Side-chain changes in a minibinder against a bacterial ABM domain-containing protein

The binder covered a surface of a bacterial ABM domain-containing protein made up of a helical stretch, the loop after it and the start of a strand. All structures and outcomes described here were predicted by computation, and none was tested experimentally.

Target sequence: MHARATFTQVQPDKLDEAIRIYHDSIVPAAKQQRGFKNLLLLTDRTSGKCITISTWETEADLKANEDSGYYKQQLDKLAPYLSGSATRDIYEVSEAVMAMQ

Starting binder, 93 residues: MSEIERIALEVLRAMRRRMSEEEFRKALSLFRRFARGEYSPEINRVFDRLHAAAIEVTGDPDLPNEDAYIIYRAIVRRLEEGEEELIEAVRRQ

Co-folded model of the target and the binder:
Amino acid sequence: MHARATFTQVQPDKLDEAIRIYHDSIVPAAKQQRGFKNLLLLTDRTSGKCITISTWETEADLKANEDSGYYKQQLDKLAPYLSGSATRDIYEVSEAVMAMQ
Amino acid sequence: MSEIERIALEVLRAMRRRMSEEEFRKALSLFRRFARGEYSPEINRVFDRLHAAAIEVTGDPDLPNEDAYIIYRAIVRRLEEGEEELIEAVRRQ
């Protein structure tokens, strides 16, 4: 299992709009991607710092997702709400634990 | 040379004609920075220039973003094989 961690800086006064884009567009699109497993959107309302962590069944699924241009397409939806550059890194998931619902 | 590699080279040549060599080297750097995980307004502007050049080269005014991205991927593969070789190939026409 592999993960993409995306680090964004959202304009604090646009944060609710950015969260709506995730709910209405980014999350539904992610659910349709081959090998997609989970997504977490973490936000700090004071700073506008956000972290998106998505997990993928295999490294090959994540690589194919990257190669398709899917990731850039999702970032482009967020661009109007960003206050600067964003970065992302790819990780192997060495430990994952699902607690009770 | 594959068809996508030929198109990518022609797209780079079209871009080079519209900017200085310094600007062109910066564009290649920004393509590499996006591949490494960076996203910015400056990177988006370079992708817009790539898309416009790809429209010119292919003759398709409705070229989908997905097709422009395939061209981008081919450019990055060439960059990873050797930036100076790619720049020389762009110069040669």
């Amino acid at each position: 299992m592999h993960a993409r961690a995306t680090f964004t800086q959202v304009q604090p006064d646009k944060l609710d709009e950015a969260i709506r884009i995730y709910h209405d567009s980014i999350v539904p699109a992610a659910k349709q991607q081959r090998g997609f497993k989970n997504l977490l959107l973490l936000t700090d309302r004071t700073s506008g710092k956000c972290i998106t962590i998505s997990t993928w069944e295999t490294e090959a699924d994540l690589k194919a997702n990257e190669d398709s241009g899917y990731y850039k397409q999702q970032l482009d939806k967020l661009a109007p709400y960003l206050s600067g550059s964003a970065t992302r890194d790819i990780y192997e998931v060495s430990e994952a634990v699902m607690a009770m619902q | 040379m594959s068809e996508i590699e030929r198109i990518a080279l022609e797209v780079l040549r079209a871009m080079r004609r519209r900017m200085s060599e310094e600007e062109f080297r910066k564009a290649l750097s920004l393509f590499r920075r996006f591949a490494r995980g960076e996203y910015s307004p400056e990177i988006n502007r370079v992708f817009d220039r790539l898309h416009a050049a790809a429209i010119e080269v292919t003759g398709d005014p409705d070229l989908p973003n997905e097709d422009a991205y395939i061209i981008y991927r081919a450019i990055v593969r060439r960059l990873e094989e050797g930036e100076e070789e790619l720049i020389e190939a762009v110069r040669r026409q």

At the start, binder loop residues G37 and Y39 formed backbone hydrogen bonds with target R88 and A86, respectively. Binder F34, F47 and Y69 lay against target K72, and binder R73 formed a salt bridge with target D67. Each trial applied a change to the parent sequence, meaning the best binder design so far, and was compared with it.

In trial 1, the G37→Q variant was predicted to bind far less strongly than the parent sequence. Glutamine touched and hydrogen-bonded to target R88, but the bond between the backbones was lost, as was the packing of binder Y39 against target A86. The loop may need a conformation that glycine adopts more easily than other residues.

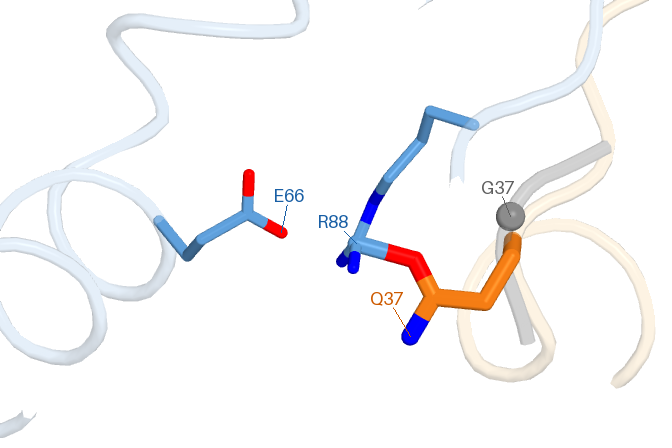
G37→Q near target E66 and R88, with the old side chain in gray, the new one in orange and target residues in blue. Dashes in these pictures mark polar contacts in a single prediction; some don't hold up in repeat predictions, and the text doesn't count them.

In trial 2, Y39→L greatly reduced predicted target engagement. Tyrosine had rested against target L75, A79, L82 and A86, with hydrogen bonds to L75, D76 and A86. The leucine variant could not be placed reliably, suggesting that a shorter, branched side chain could not stand in for the ring.

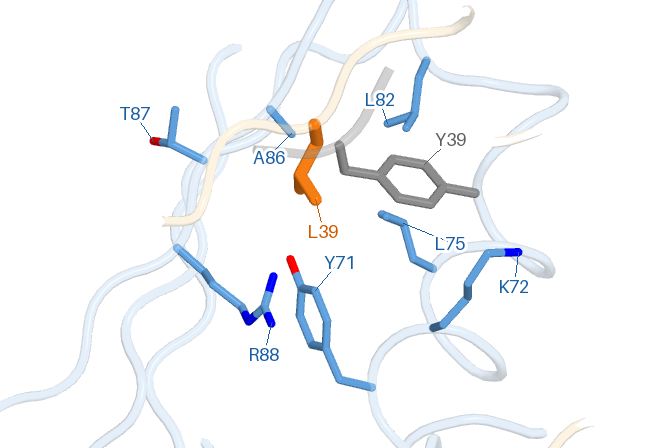
Y39→L among target residues including L75, L82 and A86.

In trial 3, the sequence containing R36→N bound about as tightly as before in the model. Both side chains only grazed target R88, so there was apparently little to gain or lose. The change was not kept.

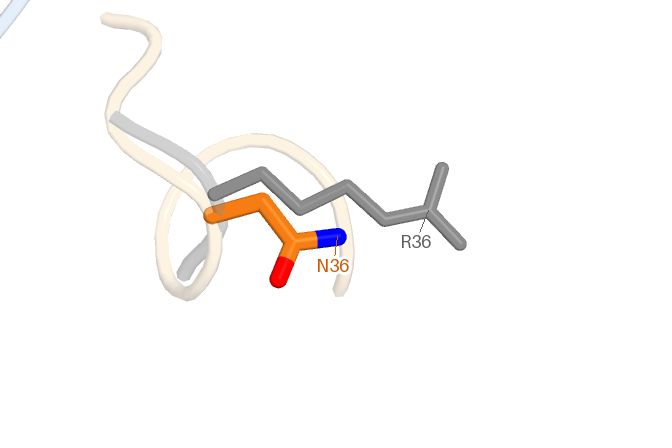
R36→N, with no target residue close enough to be drawn.

In trial 4, E66→R gave a binder predicted to be on par with the parent sequence. Glutamate had made marginal contact with target Q73, and arginine did likewise with target S68. Reversing the charge at this edge seemed to matter little, and E66 stayed.

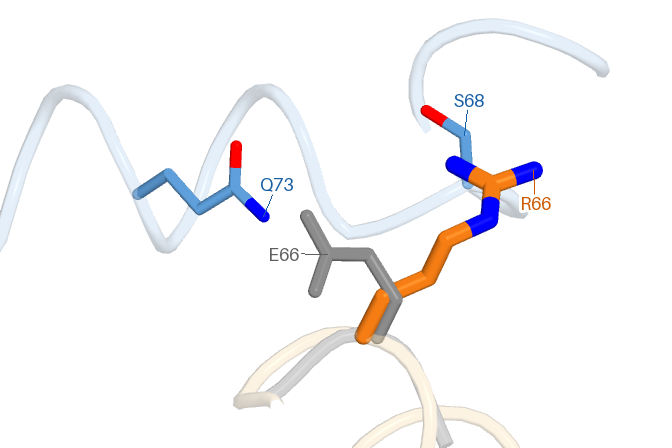
E66→R beside target S68 and Q73.

In trial 5, Y69→F was predicted to improve recognition of the target. Either ring lay across target D67, S68, G69 and K72, while binder N44 gained a hydrogen bond to K72. The tyrosine hydroxyl had no hydrogen-bond partner on the target, so its removal may have spared the cost of partly burying a polar group. This variant became the parent sequence.

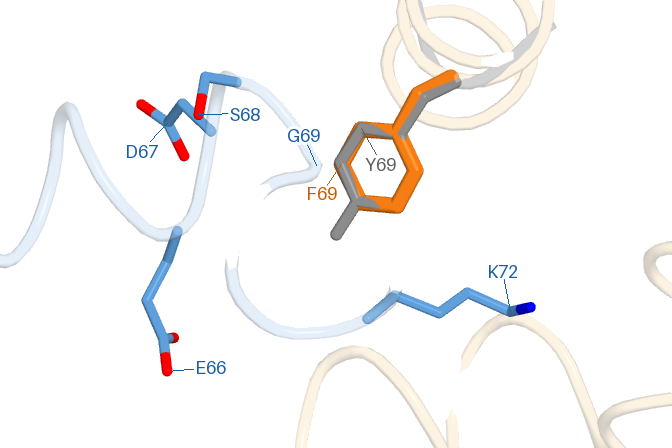
Y69→F against target E66, D67, S68, G69 and K72.

In trial 6, F47→Y was unfavorable for computed binding. Both rings packed against target K72, so the contacts did not explain the loss. The added hydroxyl may have been poorly accommodated, and F47 was retained.

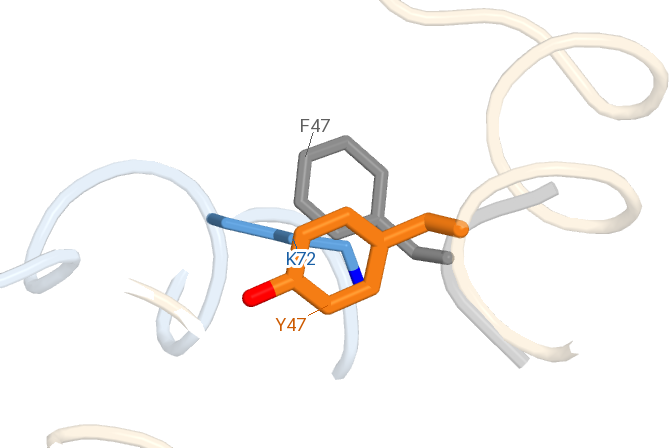
F47→Y next to target K72.

In trial 7, the G37→E variant was predicted to bind far less strongly. Glycine had paired its backbone with that of target R88, whereas the variant had no dependable bound arrangement. Together with the glutamine result, this suggested that the loop tolerated a side chain poorly here, even one opposite in charge to R88.

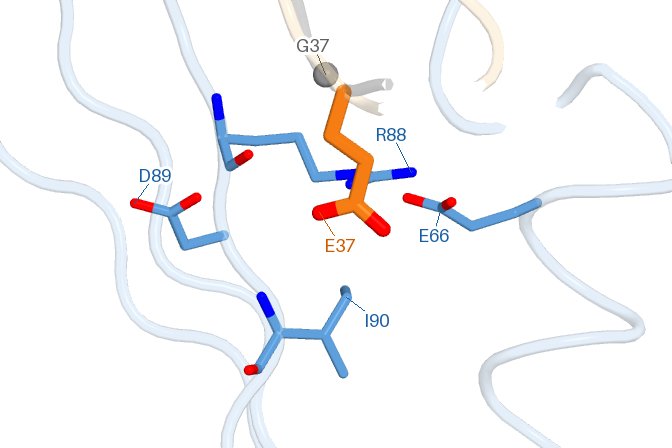
G37→E laid onto the pose of the parent sequence, near target E66, R88, D89 and I90.

In trial 8, Y39→W reduced modelled engagement. Tryptophan kept the packing against target L75, A79, L82 and A86 and the backbone bond to A86, but lost the hydrogen bonds to L75 and D76. The penalty was milder than with leucine, consistent with an aromatic ring doing part of the work of tyrosine.

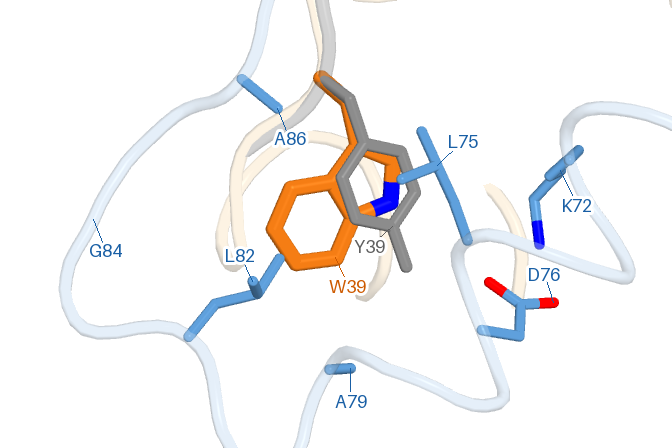
Y39→W among target residues including L75, D76, A79, L82 and A86.

In trial 9, the sequence containing E66→F was computed to bind more loosely. Glutamate had only brushed target S68 and Q73, while phenylalanine settled against S68. The closer contact brought no benefit, perhaps because a hydrophobic group was ill suited to this polar edge.

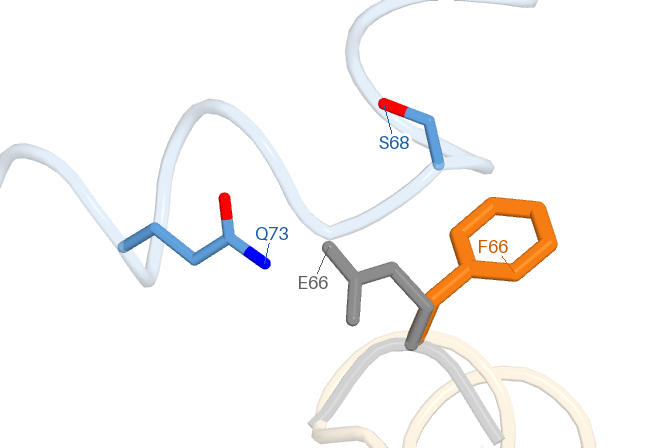
E66→F beside target S68 and Q73.

In trial 10, F47→W yielded a poorer predicted binder. Tryptophan still lay against target K72, leaving no lost contact to account for the result. Since tyrosine had also fared worse, the site may have had little room for anything larger than phenylalanine.

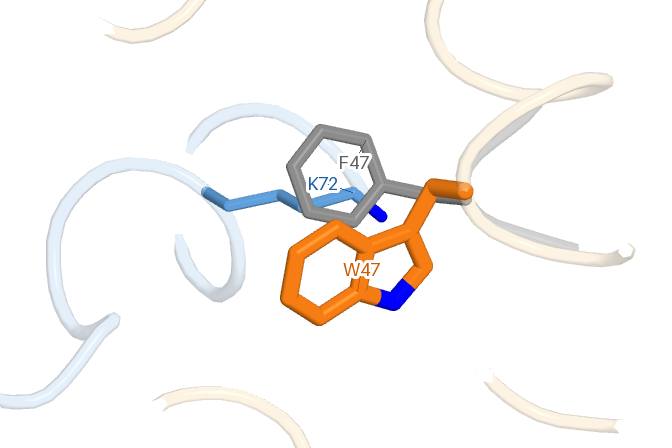
F47→W next to target K72.

In trial 11, P41→R improved predicted recognition. Proline had made no lasting contact with the target, whereas arginine hydrogen-bonded to the backbone of target A79 and P80. Carbonyl groups at the end of a helix often lack partners and suit a long, positively charged donor, which may explain the gain. Binder N44 also moved its hydrogen bond from target K72 to D76, and binder Y39 stopped packing against target A86. The parent sequence now carried Y69→F + P41→R.

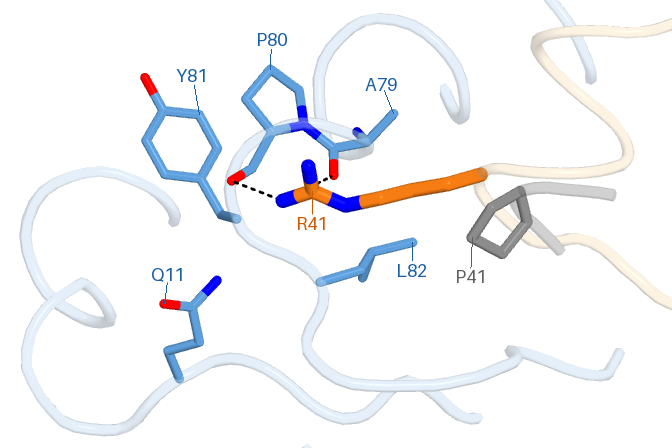
P41→R near target Q11, A79, P80, Y81 and L82.

In trial 12, R73→Y was strongly unfavorable for predicted binding. Tyrosine still touched target D67 but could not replace the salt bridge. Elsewhere, binder R41 lost its bond to target P80, binder F69 lost contact with D67, and binder N44 switched from target D76 back to K72. The charge pair therefore seemed to help position the wider interface.

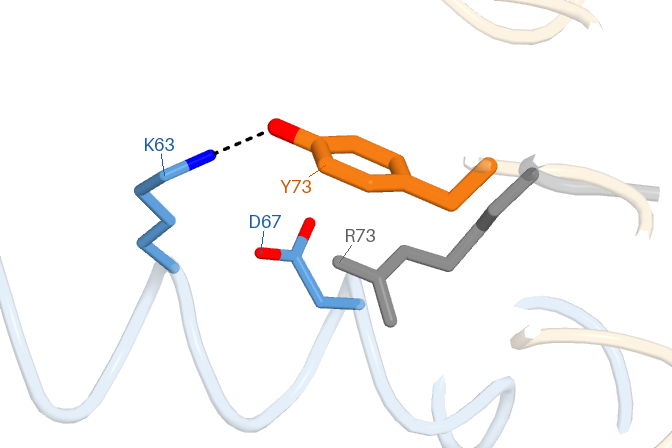
R73→Y near target K63 and D67.

In trial 13, the E66→V variant bound less strongly in the model. Like phenylalanine, valine replaced glancing contacts at target S68 and Q73 with packing against S68. Since either charge had been tolerated, while small and large hydrophobic groups both lost ground, polarity appeared to matter more than size.

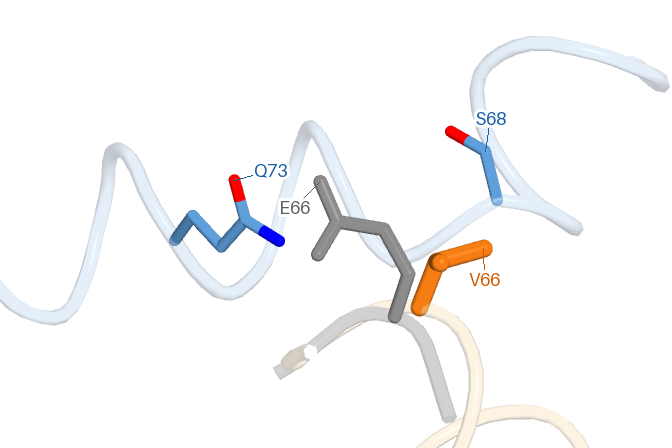
E66→V beside target S68 and Q73.

In trial 14, Y39→S sharply reduced computed engagement. Tyrosine had bridged target L75, A79 and L82 and bonded to D76 and A86, but the position of the serine variant on the target was uncertain. A hydroxyl on so short a side chain presumably could not make up for the missing ring.

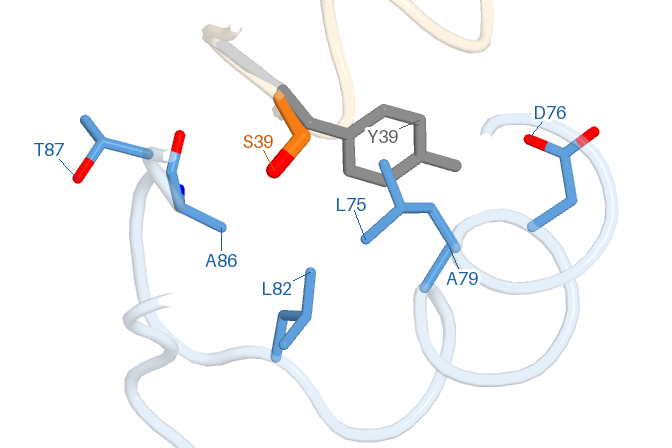
Y39→S laid onto the pose of the parent sequence, near target L75, D76, A79, L82, A86 and T87.

In trial 15, the sequence containing N44→W was predicted to bind more tightly. Asparagine had hydrogen-bonded to target D76, whereas tryptophan spread over D76, A79 and P80. Covering this largely nonpolar patch was probably worth more than a bond whose partner had shifted between designs. The change joined Y69→F + P41→R in the parent sequence.

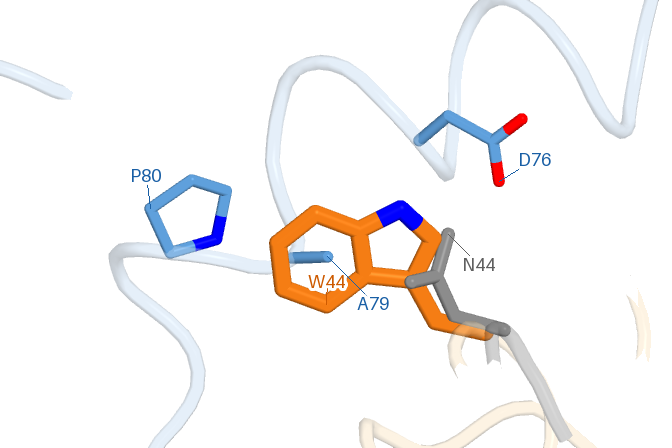
N44→W against target D76, A79 and P80.

In trial 16, F47→Y, now made alongside binder R41 and W44, gave a far poorer predicted binder. Contact with target K72 persisted, but W44 no longer packed against target D76 or P80. Binder positions 44 and 47 lay about a helical turn apart, so the hydroxyl may have disturbed the tryptophan, which would account for a larger penalty than in trial 6.

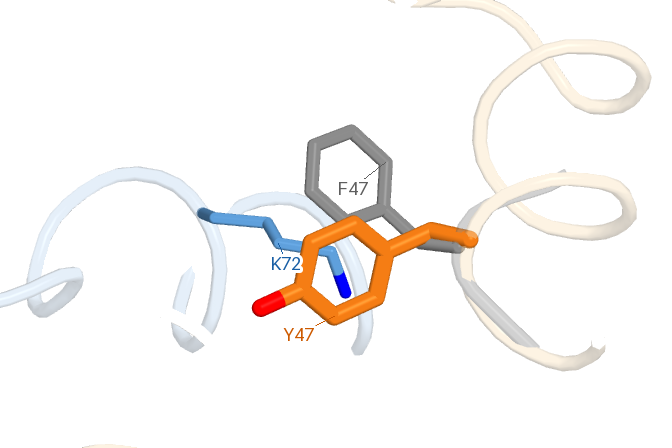
F47→Y next to target K72.

In trial 17, predicted recognition deteriorated with Y39→F. Phenylalanine preserved the packing against target L75, A79 and L82 and the backbone bond to A86, but hydrogen bonding to D76 disappeared. Unlike the hydroxyl at binder position 69, this one had a partner on the target and appeared to contribute.

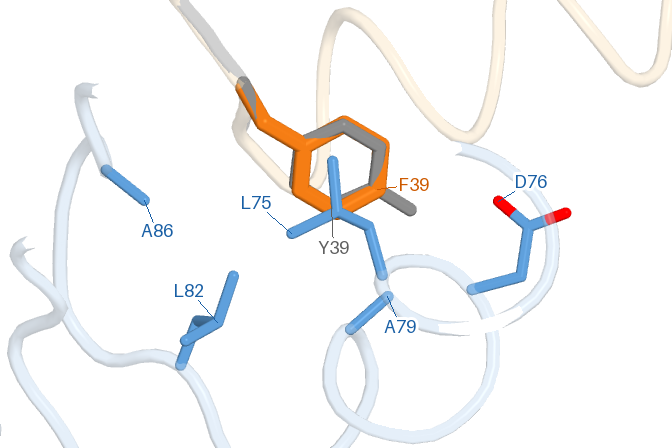
Y39→F among target L75, D76, A79, L82 and A86.

The best design overall was that of trial 15, carrying P41→R + N44→W + Y69→F. It was predicted to bind far better than the starting design, and its interface was modelled with confidence.

Final sequence: MSEIERIALEVLRAMRRRMSEEEFRKALSLFRRFARGEYSREIWRVFDRLHAAAIEVTGDPDLPNEDAFIIYRAIVRRLEEGEEELIEAVRRQ

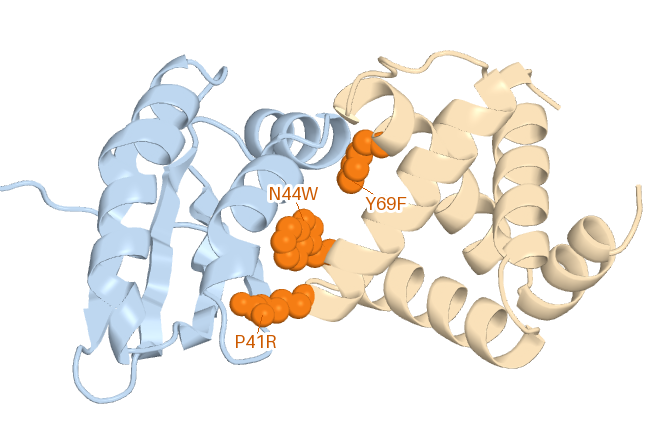
The final complex, with the target in pale blue, the binder in pale orange and the side chains of P41→R + N44→W + Y69→F as orange spheres.

Overall, the predictions favored a binder with G37 and Y39 pairing their backbones with target R88 and A86, and with the Y39 ring against target L75, A79 and L82 and its hydroxyl available to D76. Nearby, they favored arginine at binder position 41, which in the final design bonded to the backbone of target A79, P80 and L82, and tryptophan at position 44 to cover target D76, A79 and P80. Around target K72, phenylalanine was preferred at binder positions 47 and 69, alongside the unvaried F34, while target D67 was better matched by the positive charge of binder R73 than by a ring. The predictions argued against replacing binder G37 or Y39, enlarging F47, giving up the R73 salt bridge, or placing a hydrophobic side chain at position 66.